Designing a nanobody against an SPW repeat protein

The target is an SPW repeat protein from Planctomycetaceae: MQGFVKFNKGVMSMPKPIKAWLFVLIFFNGFTPILFLHHTEAQATLAAIFGAALLMSFLTARFGFTRILGLGHILWIPLVGWLAMRLNQIPPDDSFGLWVRGVIVVNSLSLIMDIIDVIRYARGDHKELVPDL

The starting nanobody, numbered sequentially along its chain, is: QVQLVESGGGLAKPGGSLRLSCVATGTIDGYYIMGWYRQAPGKDRELVAEIKSLGDTKYADSVKGRFTISRDDAKNAVYLQMSDLKSEDTAVYYCNIRIYPYGLLHDDTYNYWGQGTRVTVSS

Here is the predicted structure of the unmutated complex.
């Protein structure tokens, strides 16, 4: 079965604060970089979120809608690191510079949450987060 | 904390109808399943009908076609319309909600029950 459908049903069943946070992530990683497509930073950010979508669909299909999905944003680790190294060359006084800093902040916060989920999975919490998907 | 208040039980004759109501108070966030269970004297509690937060319904085989579950999101209420009542429908009916919130640091499932409302079907 394709994990894409199961993944999206799981997301739609999450509490409102989690869904709001996911919208913030999509805004910064999916919608906003379209405005900056001539920048390599925006291209890399879009590639990473497409990669994340594929990986989360795969993890859901292989392991279920579980805390293993914390691995779904693993590409944000090199992305955030690379963006942070480029900050000296990207002033914060225009919309692009503010956007880059926003991505660093929101993706880093997401990665902290992802690490906690992966640790819990590794320690034995393998249960489906939403029953009957 | 969720509290469930049931109403609508009582005495009915075979072939009659009753409508059970359950109003939930408090905060409900995340995936949930609301429904009705019943327990006849000397028997185990059994599922009668349930409705999921995304709208899907499930019925026990013994009540399919006779009972209908519905939900009013504005009132945080769930209803069980019971038609063509039979003596084997005699039981205490309990409202239930199961809530599956995702928590980063917690993963408790919350399970709340009403006090029960008696339904008696006899001639």
């Amino acid at each position: 079965m394709q994990g894409f459908v199961k993944f999206n049903k799981g997301v739609m069943s999450m509490p409102k604060p989690i869904k709001a946070w996911l919208f913030v992530l999509i805004f910064f990683n999916g919608f906003t970089p379209i405005l900056f497509l001539h920048h390599t930073e925006a291209q890399a950010t879009l590639a990473a979120i497409f990669g994340a979508a594929l990986l989360m669909s795969f993890l859901t299909a292989r392991f279920g809608f579980t805390r293993i999905l914390g691995l779904g944003h693993i590409l944000w680790i090199p992305l955030v690191g690379w963006l942070a190294m480029r900050l000296n060359q990207i002033p914060p006084d225009d919309s692009f510079g503010l956007w880059v800093r926003g991505v660093i902040v929101v993706n880093s916060l997401s990665l902290i949450m992802d690490i906690i989920d992966v640790i819990r999975y590794a320690r034995g919490d393998h249960k489906e987060l939403v029953p009957d998907l | 904390q969720v509290q469930l208040v049931e109403s609508g039980g009582g005495l009915a004759k075979p072939g009659g109808s009753l409508r059970l109501s359950c109003v939930a108070t408090g905060t409900i966030d995340g995936y949930y399943i609301m429904g009705w269970y019943r327990q006849a004297p000397g028997k185990d509690r059994e599922l009668v009908a349930e409705i999921k937060s995304l709208g899907d319904t499930k019925y026990a085989d013994s009540v399919k076609g006779r009972f209908t579950i519905s939900r009013d999101d504005a009132k945080n209420a769930v209803y069980l319309q019971m038609s063509d009542l039979k003596s084997e429908d005699t039981a205490v009916y309990y409202c239930n909600i199961r809530i599956y919130p995702y928590g980063l640091l917690h993963d408790d499932t919350y399970n709340y029950w009403g006090q029960g409302t008696r339904v008696t079907v006899s001639s």

All structures and binding outcomes here are computer predictions, not measurements.

1. The first candidate, K52S in CDR2, is predicted to bind more tightly than the starting design. The lysine forms a salt bridge with target D132, whereas the serine has no lasting contact. Over in CDR3, binder H106 gains a backbone hydrogen bond to target R67. The salt bridge is evidently dispensable, and removing the long side chain may let the binder settle more comfortably. This candidate becomes the parent.

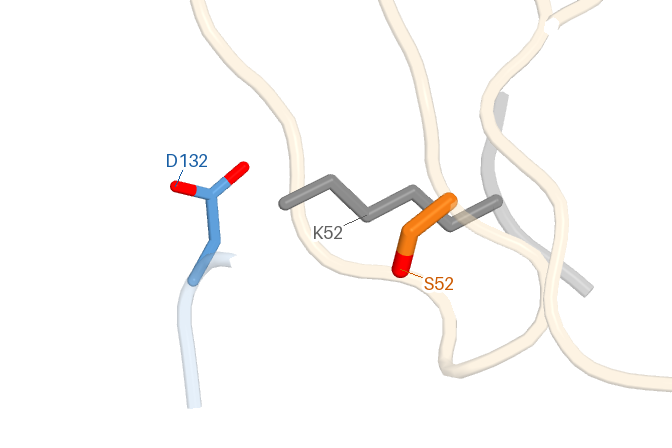
K52S is shown beside target D132, with the old side chain in gray, the new one in orange and the target in blue. Each close-up shows one of several predicted models, with close polar atoms joined by dashes; only those that persist from model to model count as bonds in the text.

2. With L105E in CDR3, predicted affinity falls sharply. The leucine only grazes target I116 and R120, and the glutamate finds no stable partner. New contacts appear elsewhere, including salt bridges to target K9 and R67, but binder L104 loses target M113 and binder H106 loses its hydrogen bond. A charge here may unsettle the loop's hydrophobic packing. The parent stays.

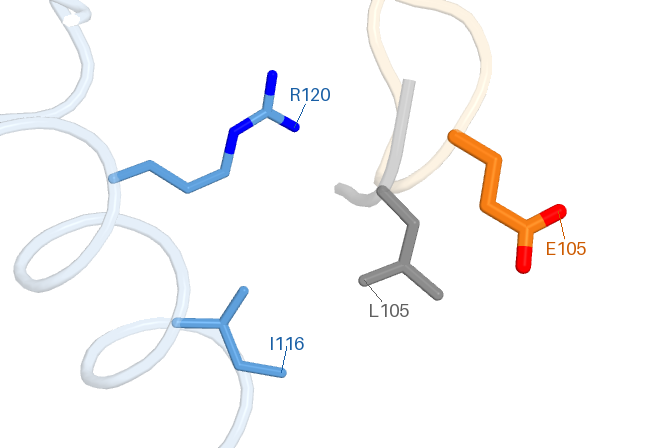
L105E is shown with target I116 and R120.

3. Y31S, in CDR1, is predicted to bind far more weakly. The tyrosine lies against target S13, V130 and P131, shares a backbone-to-backbone hydrogen bond with S13, and also hydrogen-bonds to the backbone of P131. With serine, the binder cannot be placed reliably on the target. So small a side chain probably fails to cover this surface, and we keep the parent.

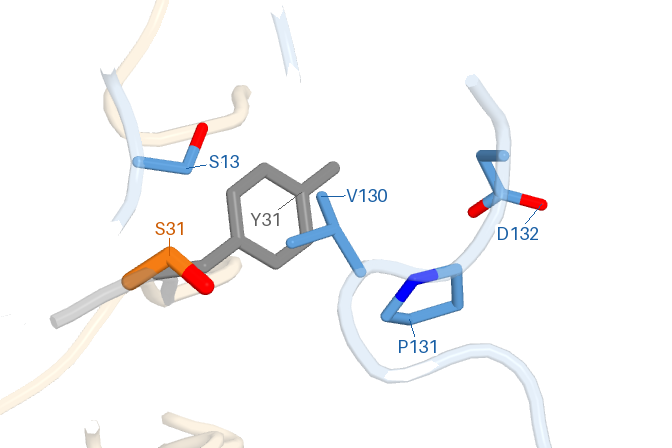
Y31S is laid onto the parent's pose, near target S13, V130, P131 and D132.

4. Next comes Y102L+D107Y in CDR3, and predicted affinity drops steeply. In the parent, Y102 nestles among target M14, I18, R67 and L129 and hydrogen-bonds to D117, while binder D107 forms salt bridges with target R120 and K127. The mutations remove the ring and hydroxyl from one site and the charge from the other, and no dependable complex emerges. Either loss could be responsible, and neither mutation is kept.

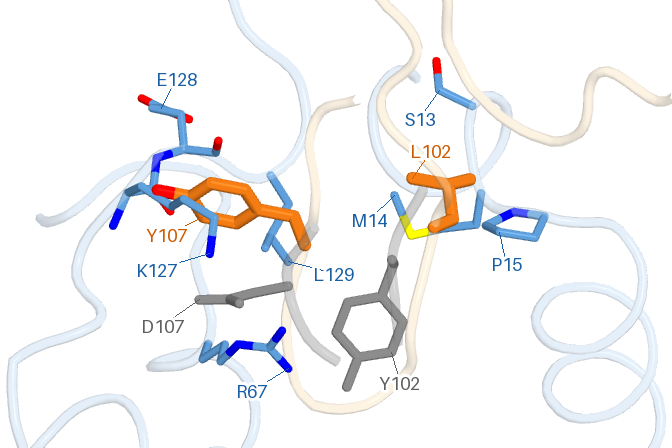
Y102L+D107Y is laid onto the parent's pose, among target residues including M14, R67, K127 and L129.

5. L104N, also in CDR3, brings a large fall in predicted affinity. The leucine rests on M113 and I116 in a target helix, and its backbone hydrogen-bonds to target R120. Asparagine is similar in size but polar, and it leaves the binding mode uncertain. This suggests that the helix needs a hydrophobic partner, so leucine remains.

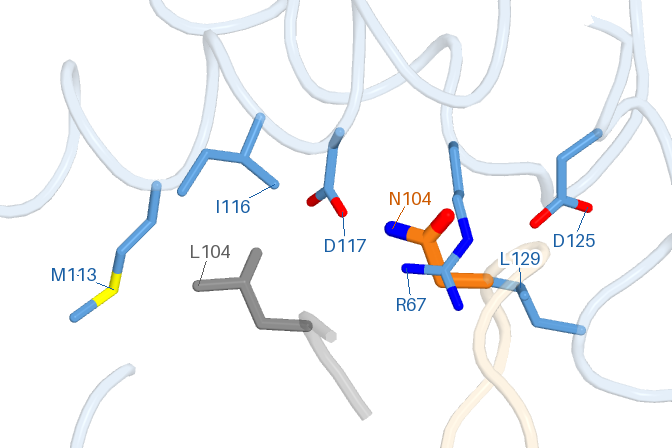
L104N is superimposed on the parent's pose, with target residues including M113, I116 and D117.

6. With Y31F in CDR1, predicted affinity rises. Phenylalanine gives up the hydrogen bond to the backbone of target P131, but preserves the backbone bond with target S13 and the packing against S13, V130 and P131. Binder I33, E50 and S52 also come to rest against target L133. Taken with Y31S, this suggests that the ring matters and the hydroxyl is expendable. The parent is now Y31F+K52S.

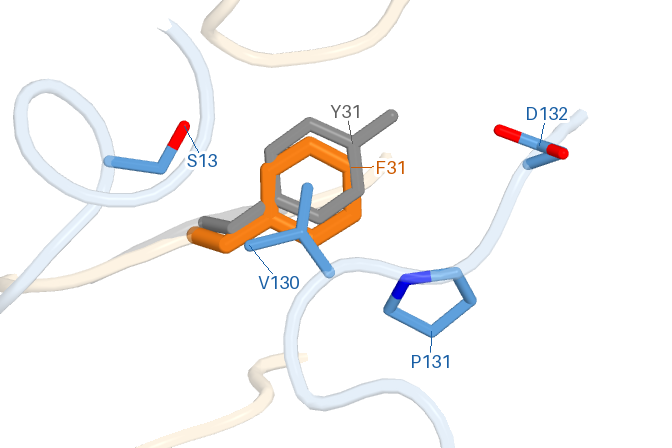
Y31F is shown with target S13, V130, P131 and D132.

7. The CDR2 candidate L54E+D56V is predicted to bind much more weakly. In the parent, L54 skims target K9, S13 and V130, and binder D56 leans on target L133. A glutamate near lysine and a valine near leucine sound reasonable, yet the candidate has no well-defined placement. The contacts do not tell us which mutation does the damage, and both are dropped.

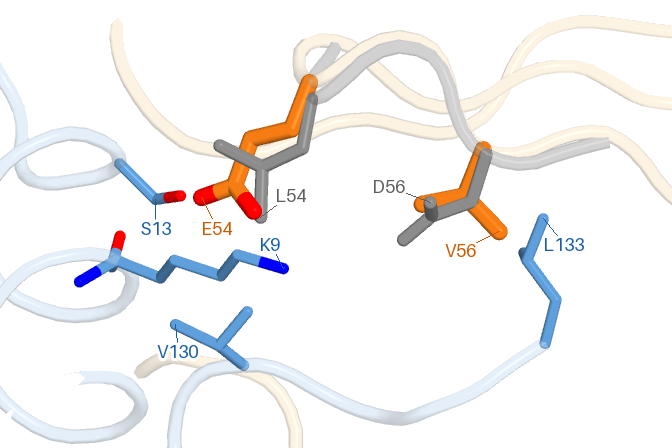
L54E+D56V is laid onto the parent's pose, near target K9, S13, V130 and L133.

8. L105I, in CDR3, leaves predicted affinity essentially unchanged. In this parent the leucine sits against target I116, while the isoleucine trades that contact for a backbone hydrogen bond to target R120. The side chains are alike in size and hydrophobicity, which may explain the even exchange. The parent keeps its leucine.

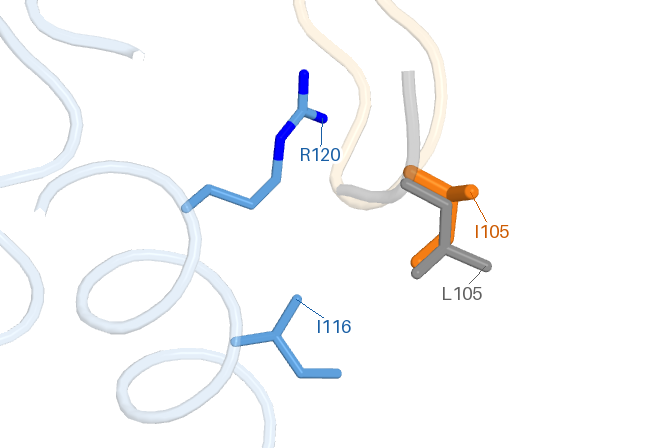
L105I is shown with target I116 and R120.

9. At the same position, L105W is predicted to bind more weakly. Tryptophan meets target I116 just as leucine does, and its larger ring gains nothing further. The contacts alone do not explain the decline, although the extra bulk may be awkward beside the helix. The mutation is set aside.

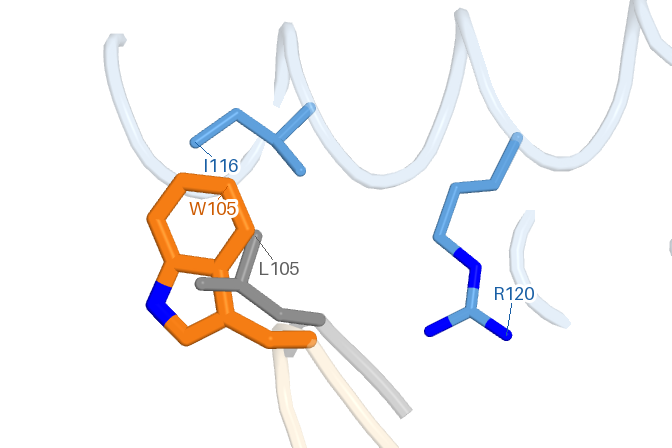
L105W is shown beside target I116 and R120.

10. I33Q+H106Q changes CDR1 and CDR3 together, and predicted affinity falls a long way. Binder Q33 hydrogen-bonds to target D132 in place of the isoleucine's packing against L133. Binder Q106 makes backbone hydrogen bonds to target R67 and R120, which the histidine only brushes. However, the binder shifts, and its E50, S52 and D56 also part from target L133. The new polar contacts apparently cannot repay the lost packing, though we cannot separate the mutations. The parent stands.

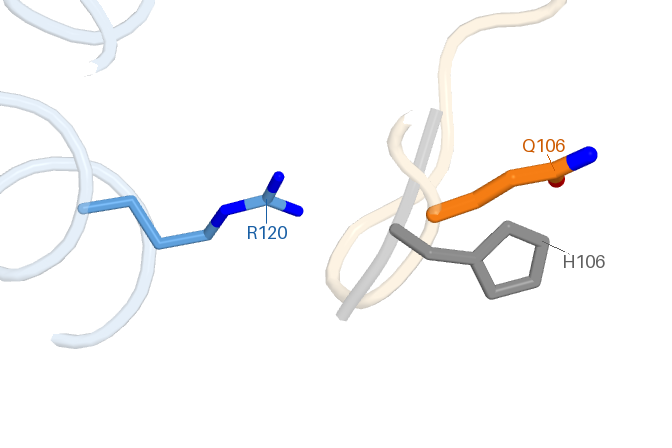
The H106Q mutation is shown with target R120.

11. Predicted affinity falls with Y100L in CDR3. The tyrosine lies against target P131, whereas leucine makes only glancing contact with target L129 and P131. Binder I33, E50 and S52 lose target L133 as well. Aromatic rings often stack well on proline, and that pairing may help hold the target's terminal loop in place. We stay with the parent.

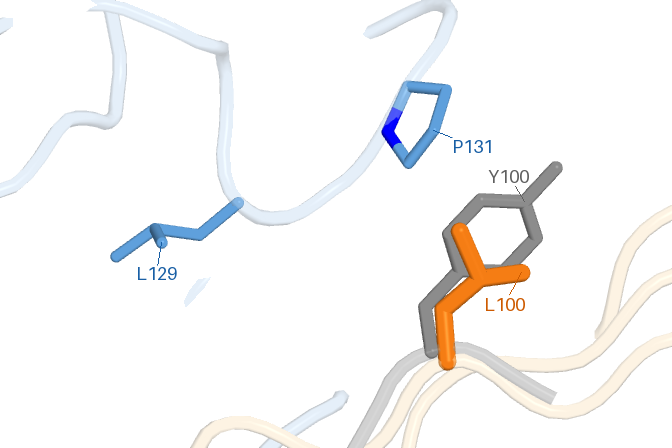
Y100L is shown with target L129 and P131.

12. D56W, in CDR2, is predicted to bind more weakly. The aspartate contacts target L133, but the tryptophan settles against neighbouring D132, and binder I33, E50 and S52 all let go of L133. The large ring plausibly disturbs the surface that receives this target leucine. It is not carried forward.

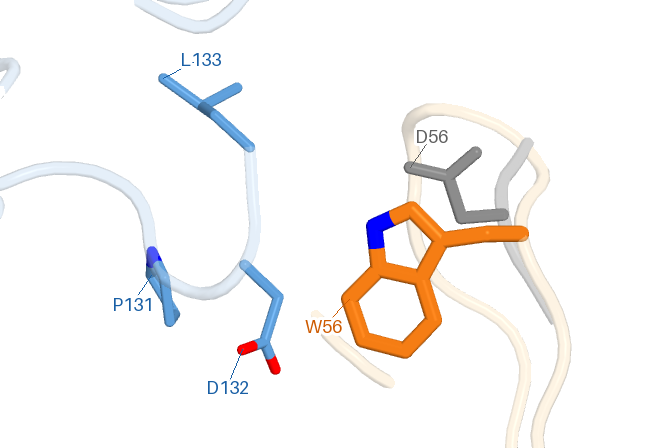
D56W is shown with target P131, D132 and L133.

13. For G103I in CDR3, predicted affinity falls sharply. The glycine backbone hydrogen-bonds to target R67 and R120. Isoleucine retains only the bond to R67, and binder I33, E50 and S52 again lose target L133. Glycine can adopt backbone angles that a branched residue resists, so the loop's shape may depend on it. The glycine stays.

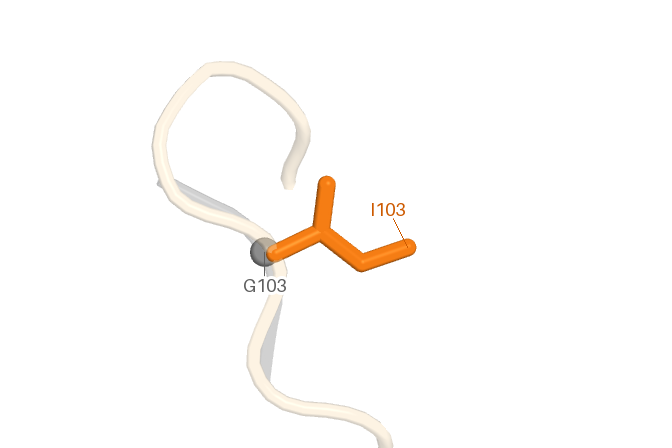
G103I is shown with no target residue near enough to be drawn.

14. G103W+L105D, in the same loop, is predicted to bind far more weakly. The parent's G103 bonds through its backbone to target R67 and R120, and its L105 contacts target I116, but the candidate yields no trustworthy arrangement. Both mutations are suspects, since G103I and L105E each do harm alone by introducing bulk and charge respectively. Neither is adopted.

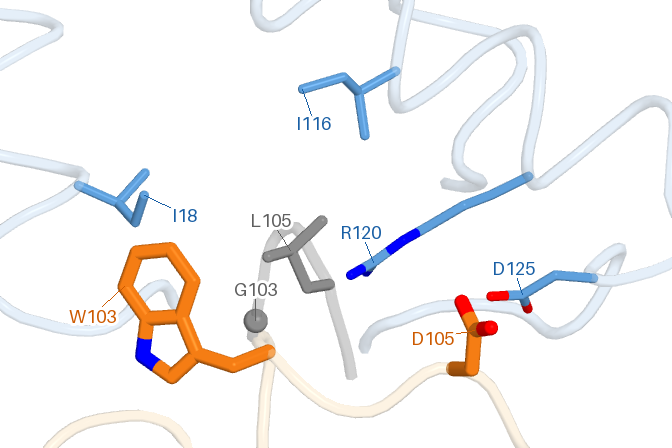
G103W+L105D is shown with target I18, I116, R120 and D125.

15. With E50Q+S52R in CDR2, predicted affinity drops greatly. Both parent residues lie against target L133, and once they are replaced the binder's position is unresolved. Arginine restores a long, positive side chain where removing lysine helps, so it may crowd this site, but E50Q could contribute too. The parent is retained.

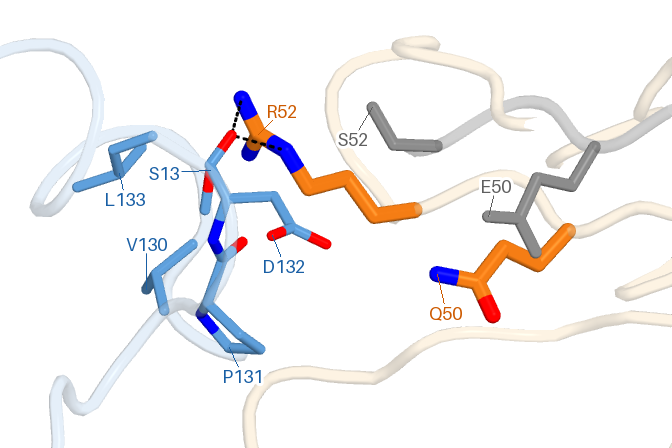
E50Q+S52R is shown with target S13, V130, P131, D132 and L133.

16. The CDR3 candidate D107W is predicted to bind much more weakly. In this parent, the aspartate forms salt bridges with target R67, R120 and K127, despite the nearby negative charge of target D125. Tryptophan cannot make those bridges, and no convincing complex results. Attraction to the basic cluster seems to outweigh any repulsion, and the aspartate stays.

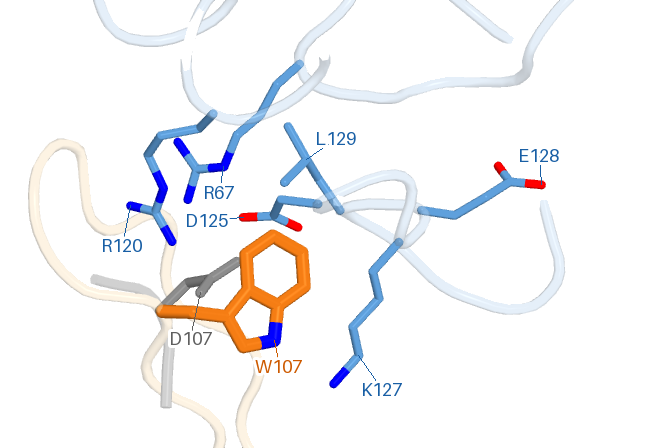
D107W is shown among target residues including R67, R120, D125 and K127.

17. Y32H+Y100F changes CDR1 and CDR3, and predicted affinity rises. Binder position 32 has no persistent contact with the target as either tyrosine or histidine. Binder F100 sits against target P131 as the tyrosine does, consistent with a ring being sufficient there. These contacts do not account for the gain, and neither mutation can take the credit alone. Both pass into the parent.

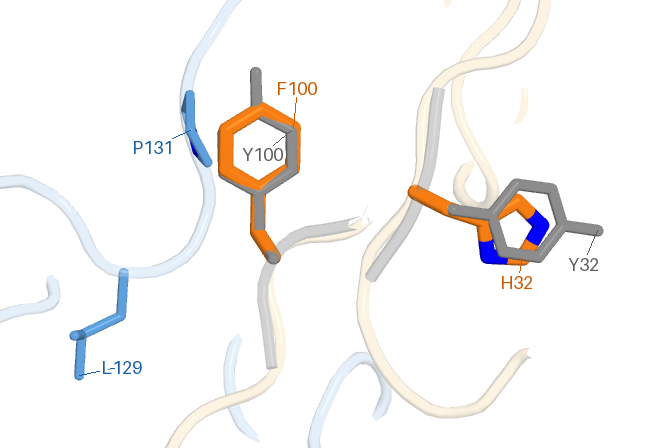
Y32H+Y100F is shown with target L129 and P131.

18. L105I+H106Y, in CDR3, is predicted to bind more weakly. Isoleucine again exchanges packing against target I116 for a backbone hydrogen bond to target R120. Binder H106 lightly touches target R67 and R120, while the tyrosine grazes only R120. Since L105I alone is neutral in the previous parent, H106Y is the likelier cause, though these faint contacts say little about why. The parent is unchanged.

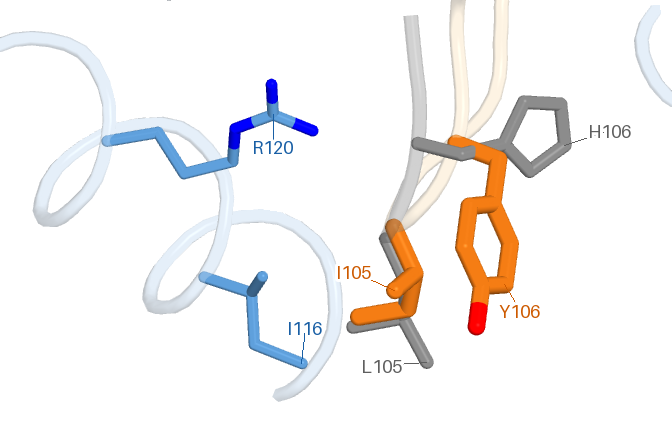
L105I+H106Y is shown with target I116 and R120.

The best design overall is candidate 17, which carries Y31F+Y32H+K52S+Y100F. It is predicted to bind far more tightly than the starting nanobody, and its interface is modelled with confidence.

Its sequence is: QVQLVESGGGLAKPGGSLRLSCVATGTIDGFHIMGWYRQAPGKDRELVAEISSLGDTKYADSVKGRFTISRDDAKNAVYLQMSDLKSEDTAVYYCNIRIFPYGLLHDDTYNYWGQGTRVTVSS

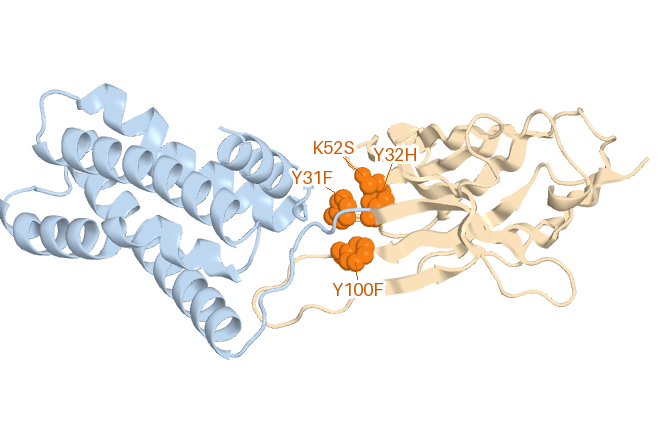
The whole final complex is shown with the target in pale blue, the binder in pale orange and the side chains that differ from the start as orange spheres.

So what does this target want from a binder? The predictions favor aromatic rings at binder positions 31 and 100, where both meet target P131 and the former also covers target S13 and V130. Phenylalanine serves at both. They also favor a small residue at binder position 52, within the surface of I33, E50, S52, D56 and K58 that receives target L133. Losing contact with that leucine repeatedly accompanies lower predicted affinity. Binder D29 contacts target P15 and K16, but its importance is untested.

In CDR3, the predictions favor glycine at 103, a hydrophobic leucine at 104 against target M113 and I116, a medium-sized aliphatic residue at 105, and a negative charge at 107 facing target R120 and K127. Binder Y102, with its broad packing and its hydrogen bond to target D117, looks worth keeping, although it is never changed alone.

The predictions argue against removing the rings at binder positions 31 and 100, making 104 polar or 105 acidic, adding bulk at 56, 103 or 105, and replacing the charge at 107 with a ring. An extra salt bridge or hydrogen bond is no assurance of higher predicted affinity, particularly when it comes at the expense of hydrophobic packing.